The target was the chemotaxis protein CheW from Hyphomicrobiales.

Target sequence: MSDVNTNHEEFIVFRVGEQEFCVEITSTREIRGWTPSTVLPHSPDYLLGVINLRGTILPIVDLAKRLGLHSEGPTERHVVIVVQVKDKMVGLLVNSVSDILEVKAEDLRDVPDLDNQASAEFFGRVVVLEERIICEVRLDRLVPDEVELAA

Starting minibinder sequence: NLSPEETRRLRERQRRVMRRAKRKMRREGISAMVYAQIYLRLQDLLRNDPEEFERVLREVEAYVAQ

The predicted pose of the binder on its target:
């Protein structure tokens, strides 16, 4: 009946500081170099601002700040990864793009809730490879639904 | 519009071609960002413009063959 299926998920892998993270490639729309954004008054500190991406207002999240990591602020070396979660598009400011990986289901591990402190809600599974441990970011948790930036 | 099976077939072709392109780009010192941008463009085209997807993929194939 059904063949034994080797499930592969594809991830874009990127660096925030010295750590590697990933998101599913199907949620990723494009990658561009960082450019200054329009700052919004009274926004959370992890929200750098917005840009106009071909008619869509795109909020830019400083992912290091959002994850509770050290952030030196954006530079021309930073990259913006544009992702889509449901009906929202968000730009993630990261240090660099490392790779696109095809990952077998056996190399994806669930991680217990207890170790990532205040930021644990943002992390999903872990890609465990020979020399790398790469943490999946939960895109649906990064920006509160109450923040309406497009309209 | 593409059927789910046609989409899967083309995505598998994209993966195969892009694995070869990645290896060649690494040998030539081309950054991971360039490779990722091409991959994402192909992903978008497969969703939105399959004819252009095939055209761009043939350009990548030609690059790999050089």
């Amino acid at each position: 009946m059904s063949d034994v299926n080797t499930n592969h998920e594809e991830f874009i892998v990127f660096r925030v500081g010295e750590q590697e993270f990933c998101v599913e490639i199907t949620s990723t729309r494009e990658i561009r170099g960082w450019t200054p954004s329009t700052v919004l008054p009274h926004s959370p500190d992890y929200l750098l601002g917005v840009i106009n991406l071909r008619g869509t207002i795109l909020p830019i999240v400083d992912l290091a700040k959002r994850l509770g990591l050290h952030s030196e602020g954006p530079t021309e070396r930073h990259v913006v990864i544009v992702v889509q979660v449901k009906d929202k598009m968000v730009g993630l400011l990261v240090n660099s793009v490392s790779d696109i990986l095809e990952v077998k289901a056996e190399d994806l591990r669930d991680v217990p809730d207890l170790d990532n402190q205040a930021s644990a809600e943002f992390f999903g599974r872990v890609v465990v490879l020979e020399e790398r441990i790469i943490c999946e970011v939960r895109l649906d948790r990064l920006v509160p639904d109450e923040v309406e930036l497009a309209a | 519009n593409l059927s789910p099976e046609e989409t899967r077939r083309l995505r598998e072709r994209q993966r195969r071609v892009m694995r070869r392109a990645k290896r060649k780009m690494r040998r030539e010192g081309i950054s991971a960002m360039v490779y990722a941008q091409i991959y994402l463009r192909l992903q978008d085209l497969l969703r939105n413009d399959p004819e252009e997807f095939e055209r761009v993929l043939r350009e990548v194939e030609a690059y790999v063959a050089q």

Nothing here came from a binding experiment: every structure and every outcome was a prediction.

The first step was p.Asp44His, in the binder's second helix, where the aspartate had no lasting contact with CheW. Predicted affinity was essentially unchanged, and the starting sequence remained the working design. The histidine found no steady partner either, so the position probably lay too far from the target for its charge or shape to matter.

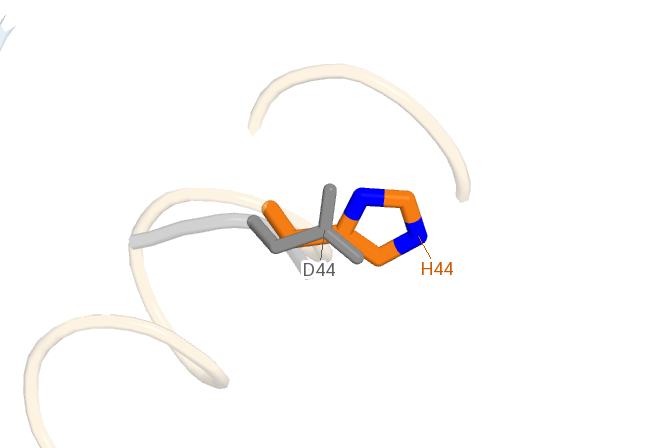
The site of p.Asp44His, with the old side chain in gray and the new in orange; target residues, blue in close-ups, were too distant to be drawn here. Each close-up shows one of several predicted models, with close polar atoms joined by dashes; a bond that most other predictions lack is treated as absent in the text.

The second step, p.Ala32Leu, replaced a second-helix alanine that rested against target Ser98. The variant was a poorer predicted binder and was set aside. It could not be placed on CheW with confidence, so the leucine's contacts were unknown. One plausible explanation was that the helix ran close to the target strand here, leaving room for a methyl group but little more.

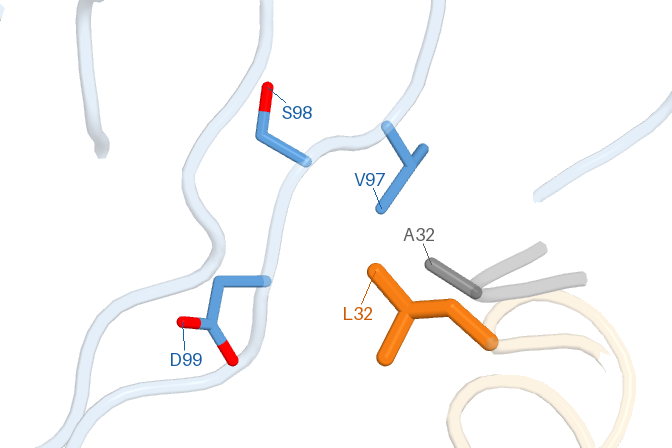
The binder's p.Ala32Leu replacement beside target Val97, Ser98 and Asp99.

Next came p.Arg47Gly, farther along the same helix. The binder's arginine lay near target Arg29, putting positive charges close together. Predicted affinity was lower with glycine, and the arginine stayed. No reliable bound arrangement emerged, so contacts could not explain the loss. Glycine tends to destabilize helices, and that cost may have outweighed any relief from charge repulsion.

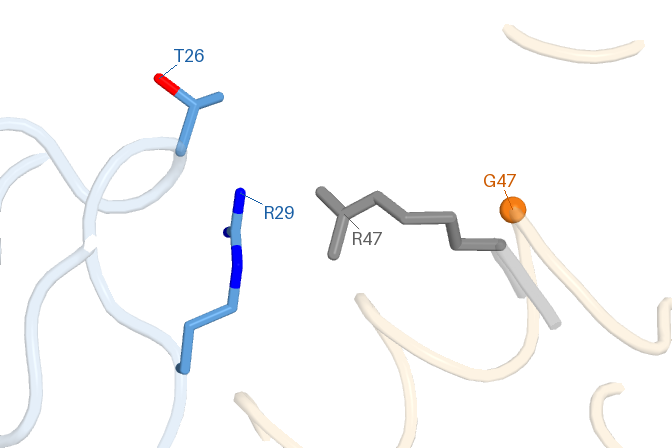
The site of p.Arg47Gly, with target Thr26 and Arg29.

The fourth step moved to the binder's first helix with p.Arg15Lys. The arginine lay against target Glu10 and formed a salt bridge with it. This variant was about as good a predicted binder as the working design and was not adopted. Lysine preserved both the packing and the salt bridge, suggesting that either long, positively charged side chain could serve this glutamate.

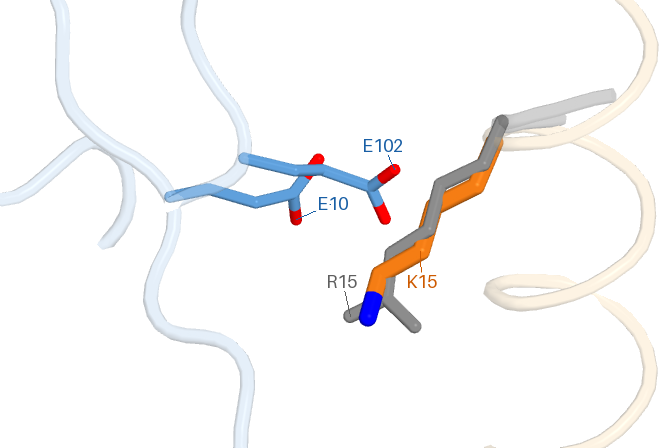
A view of p.Arg15Lys near target Glu10 and Glu102.

In the fifth step, p.Gln43Tyr changed a second-helix glutamine that touched target Ile25 and hydrogen-bonded to the backbone of target Ile25 and Thr28. Predicted affinity was much higher, and the variant became the working design. The tyrosine gave up those hydrogen bonds and lay against target Ile25 and Thr26. Its ring probably covered the nonpolar isoleucine better than an amide could. Hydrogen bonds at an interface must compete with those available from water, so trading them for buried hydrophobic surface can be favorable.

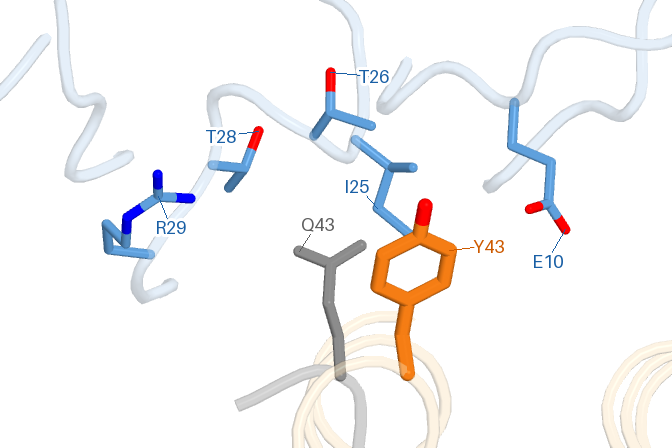
The p.Gln43Tyr replacement among target Glu10, Ile25, Thr26, Thr28 and Arg29.

The sixth step introduced p.Ala36Ile in the second helix, where the alanine's methyl group sat on target Ile100. The result was a far poorer predicted binder, so alanine was retained. Isoleucine reached target Ile31, Val97 and Asp99 as well as Ile100, but binder Ala32 lost touch with target Ser98, and binder Met33 with target Val79. The larger, branched side chain seemed to act as a wedge, touching more of CheW itself while lifting its neighbors away.

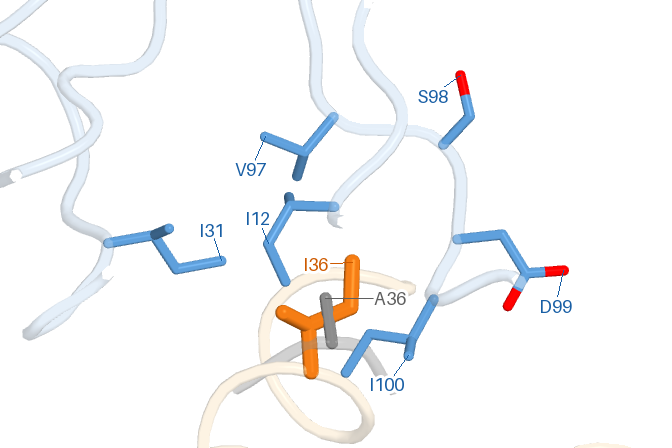
The p.Ala36Ile replacement, surrounded by target Ile12, Ile31 and the stretch from Val97 to Ile100.

The seventh step altered both the first and second helices with p.Arg15Leu/p.Tyr43Lys. In the working design, binder Arg15 formed salt bridges with target Glu10 and Glu102 and leaned on the latter, while binder Tyr43 covered target Ile25 and Thr26. The pair had lower predicted affinity and was dropped. The leucine only grazed the glutamates, and the lysine kept contact with Ile25 alone, although binder Arg11 picked up a salt bridge to target Glu10. Lost charge pairing, a charged group in place of the aromatic ring, or both could have been responsible; this step could not separate them.

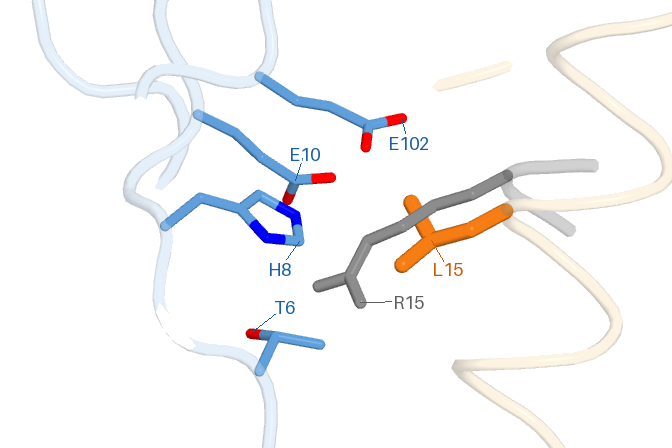
The p.Arg15Leu replacement, with target Thr6, His8, Glu10 and Glu102.

Step eight, p.Ala36Met/p.Gln37Val, changed adjacent residues of the second helix. The alanine rested on target Ile100, and the glutamine both touched target Ile31 and hydrogen-bonded to its backbone. Predicted affinity was far lower, and neither replacement was kept. Methionine spread across target Ile31, Val97, Asp99 and Ile100, while valine still touched Ile31 but could not supply the hydrogen bond. Binder Met33 gained contact with target Val97, yet binder Ala32 and Tyr35 came away from target Ser98 and Ile100, respectively, and the salt bridge from binder Arg19 to target Glu102 broke. The resemblance to p.Ala36Ile suggested crowding at binder position 36 again, though the missing hydrogen bond may also have contributed.

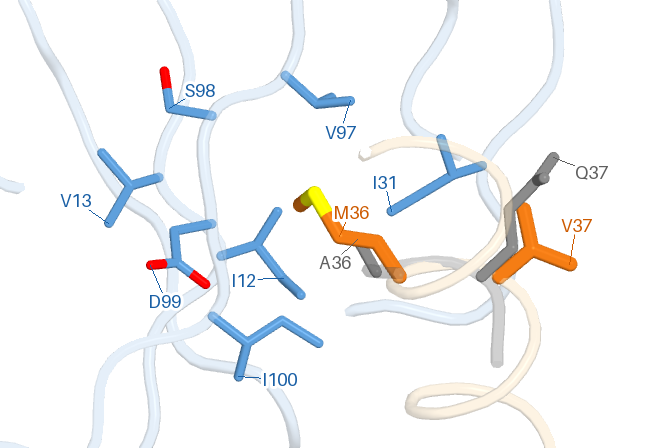
The p.Ala36Met/p.Gln37Val pair facing target Ile12, Val13, Ile31 and Val97 through Ile100.

The ninth step was p.Tyr35Leu, at a second-helix tyrosine that lay against target Ile100. Predicted affinity hardly moved, and the working design stayed as it was. Leucine maintained the contact with Ile100. Elsewhere, binder Ala32 reached target Val97 and binder Tyr43 hydrogen-bonded to target Glu10, while binder Gln37 no longer packed against target Ile31. An aliphatic side chain could apparently stand in for the ring, and the surrounding shifts brought no net benefit.

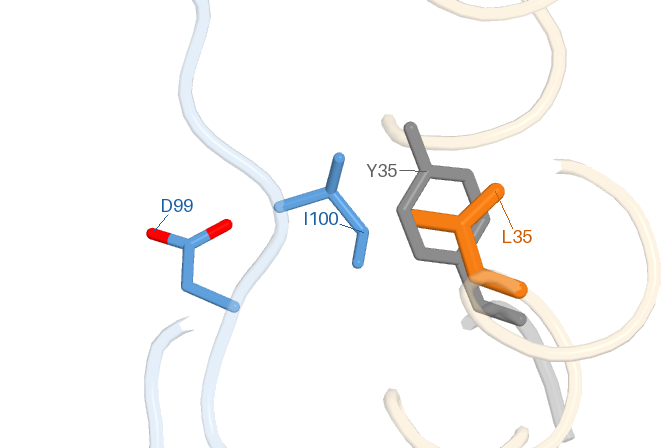
A close view of p.Tyr35Leu with target Asp99 and Ile100.

Step ten, p.Tyr35Val, put a shorter side chain in place of that same tyrosine on target Ile100. The variant was neither a clearly better nor a clearly poorer predicted binder, and it was not carried forward. Valine made only glancing contact with Ile100, while binder Ala32 again reached target Val97. Extensive hydrophobic packing from binder position 35 therefore appeared dispensable.

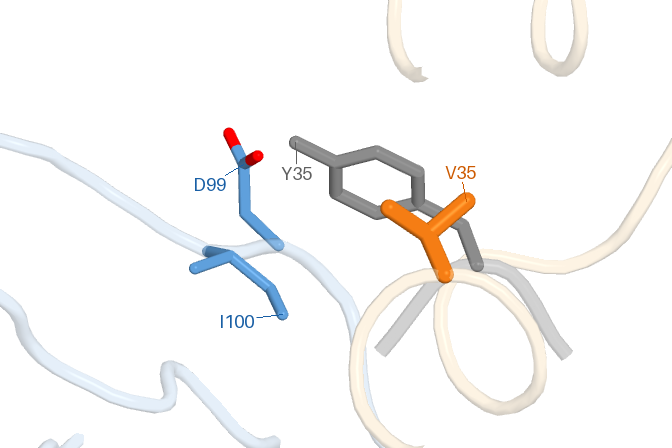
Target Asp99 and Ile100 alongside the binder's p.Tyr35Val replacement.

The eleventh step reversed a charge in the first helix with p.Arg26Asp. In the working design, this arginine only brushed target Asp99. Predicted affinity stayed about level, and the arginine was left in place. The new aspartate had no stable contact with CheW, and binder Lys22 lost its salt bridge to target Asp99. Charge pairing with that target residue seemed to contribute little, as is common when salt bridges remain exposed to water.

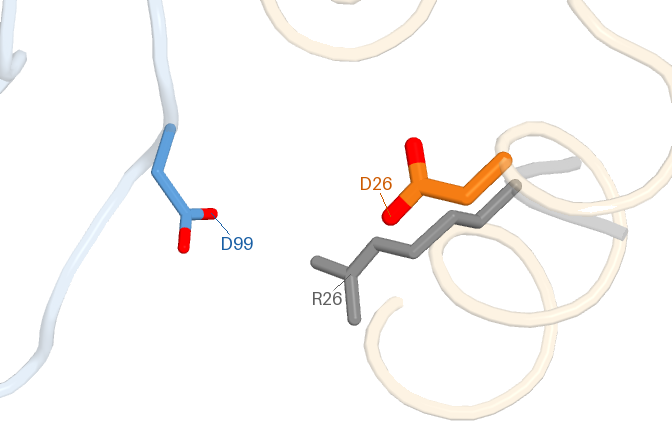
The p.Arg26Asp replacement opposite target Asp99.

In step twelve, p.Leu40Tyr replaced a second-helix leucine nestled among target Ile25, Thr28, Glu30 and Ile31. This made a much poorer predicted binder, which was discarded. The modelled complex was too uncertain to assign contacts to the tyrosine. Leucine had probably fitted its surroundings closely, and a longer, rigid ring with a polar tip may have found no room there.

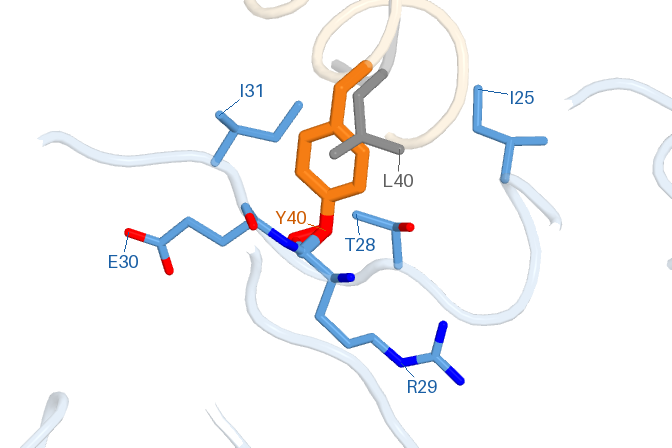
The site of p.Leu40Tyr, with target Ile25 and Thr28 through Ile31.

Step thirteen applied p.Ala32Leu again, now in the working design that carried Tyr43. The alanine still sat against target Ser98. Predicted affinity was much lower, so the alanine remained. This time the leucine could be placed, and it touched Ser98 without gaining another partner. The contacts alone did not explain the drop, but losses in both backgrounds supported the idea that this position needed a small side chain.

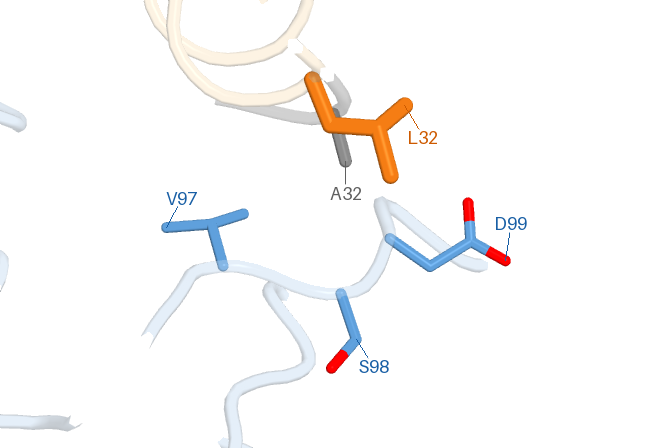
The p.Ala32Leu replacement next to target Val97, Ser98 and Asp99.

The fourteenth step, p.Arg19Asn, changed a first-helix arginine that formed a salt bridge with target Glu102. The variant was a poorer predicted binder and was not kept. Asparagine, shorter and uncharged, made no persistent contact with the target. The missing salt bridge was the likely cause, which suggested that pairing with target Glu102 mattered more than pairing with target Asp99.

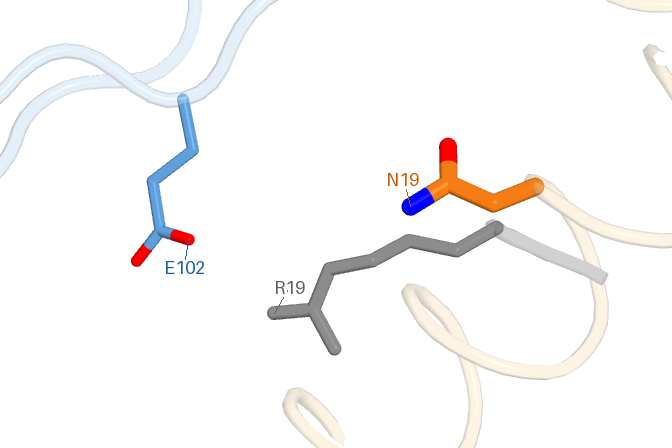
A view of p.Arg19Asn and target Glu102.

Step fifteen was p.Tyr35His, at the binder tyrosine resting on target Ile100. Predicted affinity was higher, and His35 joined Tyr43 in the working design. Histidine also lay against Ile100, and nothing else changed among the contacts, so they did not account for the gain. Since leucine and valine had been neutral, reduced size alone was an unlikely reason. A compact polar ring may have suited the spot beside target Asp99, although no bond to that residue appeared.

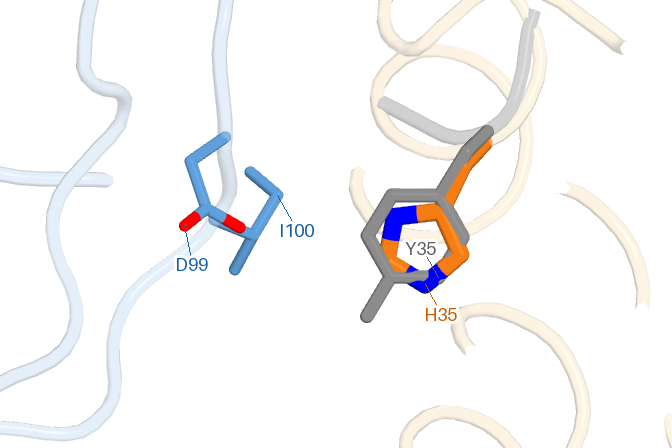
The p.Tyr35His replacement near target Asp99 and Ile100.

The sixteenth step made the second-helix replacements p.Met33Leu/p.Tyr43Leu. The methionine touched target Ile31, Arg32 and Val79, and the tyrosine touched target Ile25 and Thr26. Together the replacements gave a better predicted binder, and both entered the working design. Binder Leu33 kept target Ile31 and Val79 and exchanged Arg32 for Val97, while binder Leu43 rested on target Ile25 alone. Around target Glu10, binder Arg11 gained a salt bridge and binder Arg15 gained packing, whereas binder Tyr39 lost its packing but still formed a hydrogen bond. Binder Gln37 likewise stopped packing against target Ile31 while remaining bonded to its backbone. Leu33 may have fitted its wholly nonpolar partners well, and Leu43 may have preserved the useful cover over Ile25, but neither was tried alone and neither could take the credit.

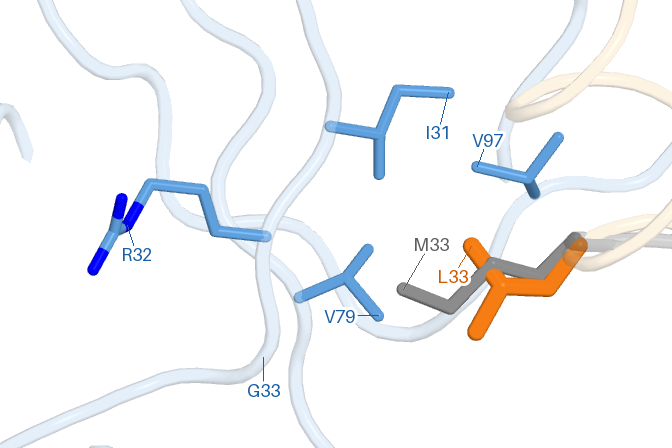
The p.Met33Leu replacement among target Ile31, Arg32, Gly33, Val79 and Val97.

That working design was the best of the series. It differed from the start by p.Met33Leu/p.Tyr35His/p.Gln43Leu, its predicted affinity was far higher, and its interface was modelled with confidence.

Final minibinder sequence: NLSPEETRRLRERQRRVMRRAKRKMRREGISALVHAQIYLRLLDLLRNDPEEFERVLREVEAYVAQ

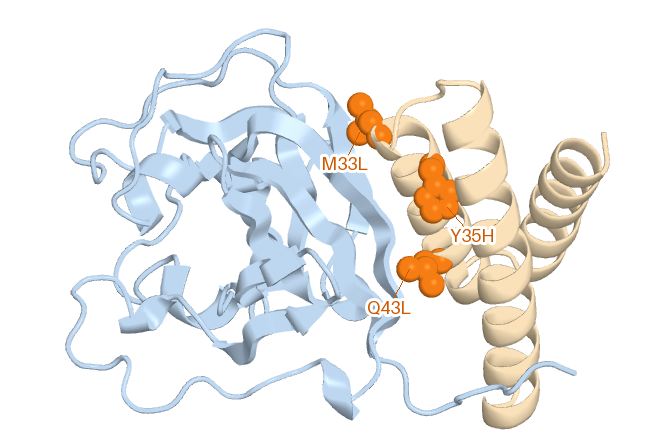
The whole final complex, with CheW in pale blue, the binder in pale orange and the side chains that differed from the start as orange spheres.

Overall, the predictions favored a binder whose second helix laid closely fitted nonpolar side chains against target Ile25, Ile31, Val79, Val97 and Ile100. The largest gain came at binder position 43, where tyrosine outperformed glutamine against target Ile25, and leucine also served when paired with binder Leu33. Binder Leu40 was strongly preferred to tyrosine, and binder positions 32 and 36 did best as alanine, with every variant that enlarged them losing predicted affinity. Histidine was the best residue tried at binder position 35, for reasons that remained unclear. Binder Gln37 and Tyr39 supplied hydrogen bonds to the target's Ile31 backbone and Glu10, respectively, though their individual worth was not tested.

On the first helix, the predictions favored long, positively charged side chains facing target Glu10 and Glu102: arginine at binder position 19, and arginine or lysine at position 15. Binder positions 26 and 44 tolerated the replacements tried. The changes to avoid were added bulk at binder positions 32, 36 and 40, loss of the salt bridge from position 19, and glycine in the helix at position 47.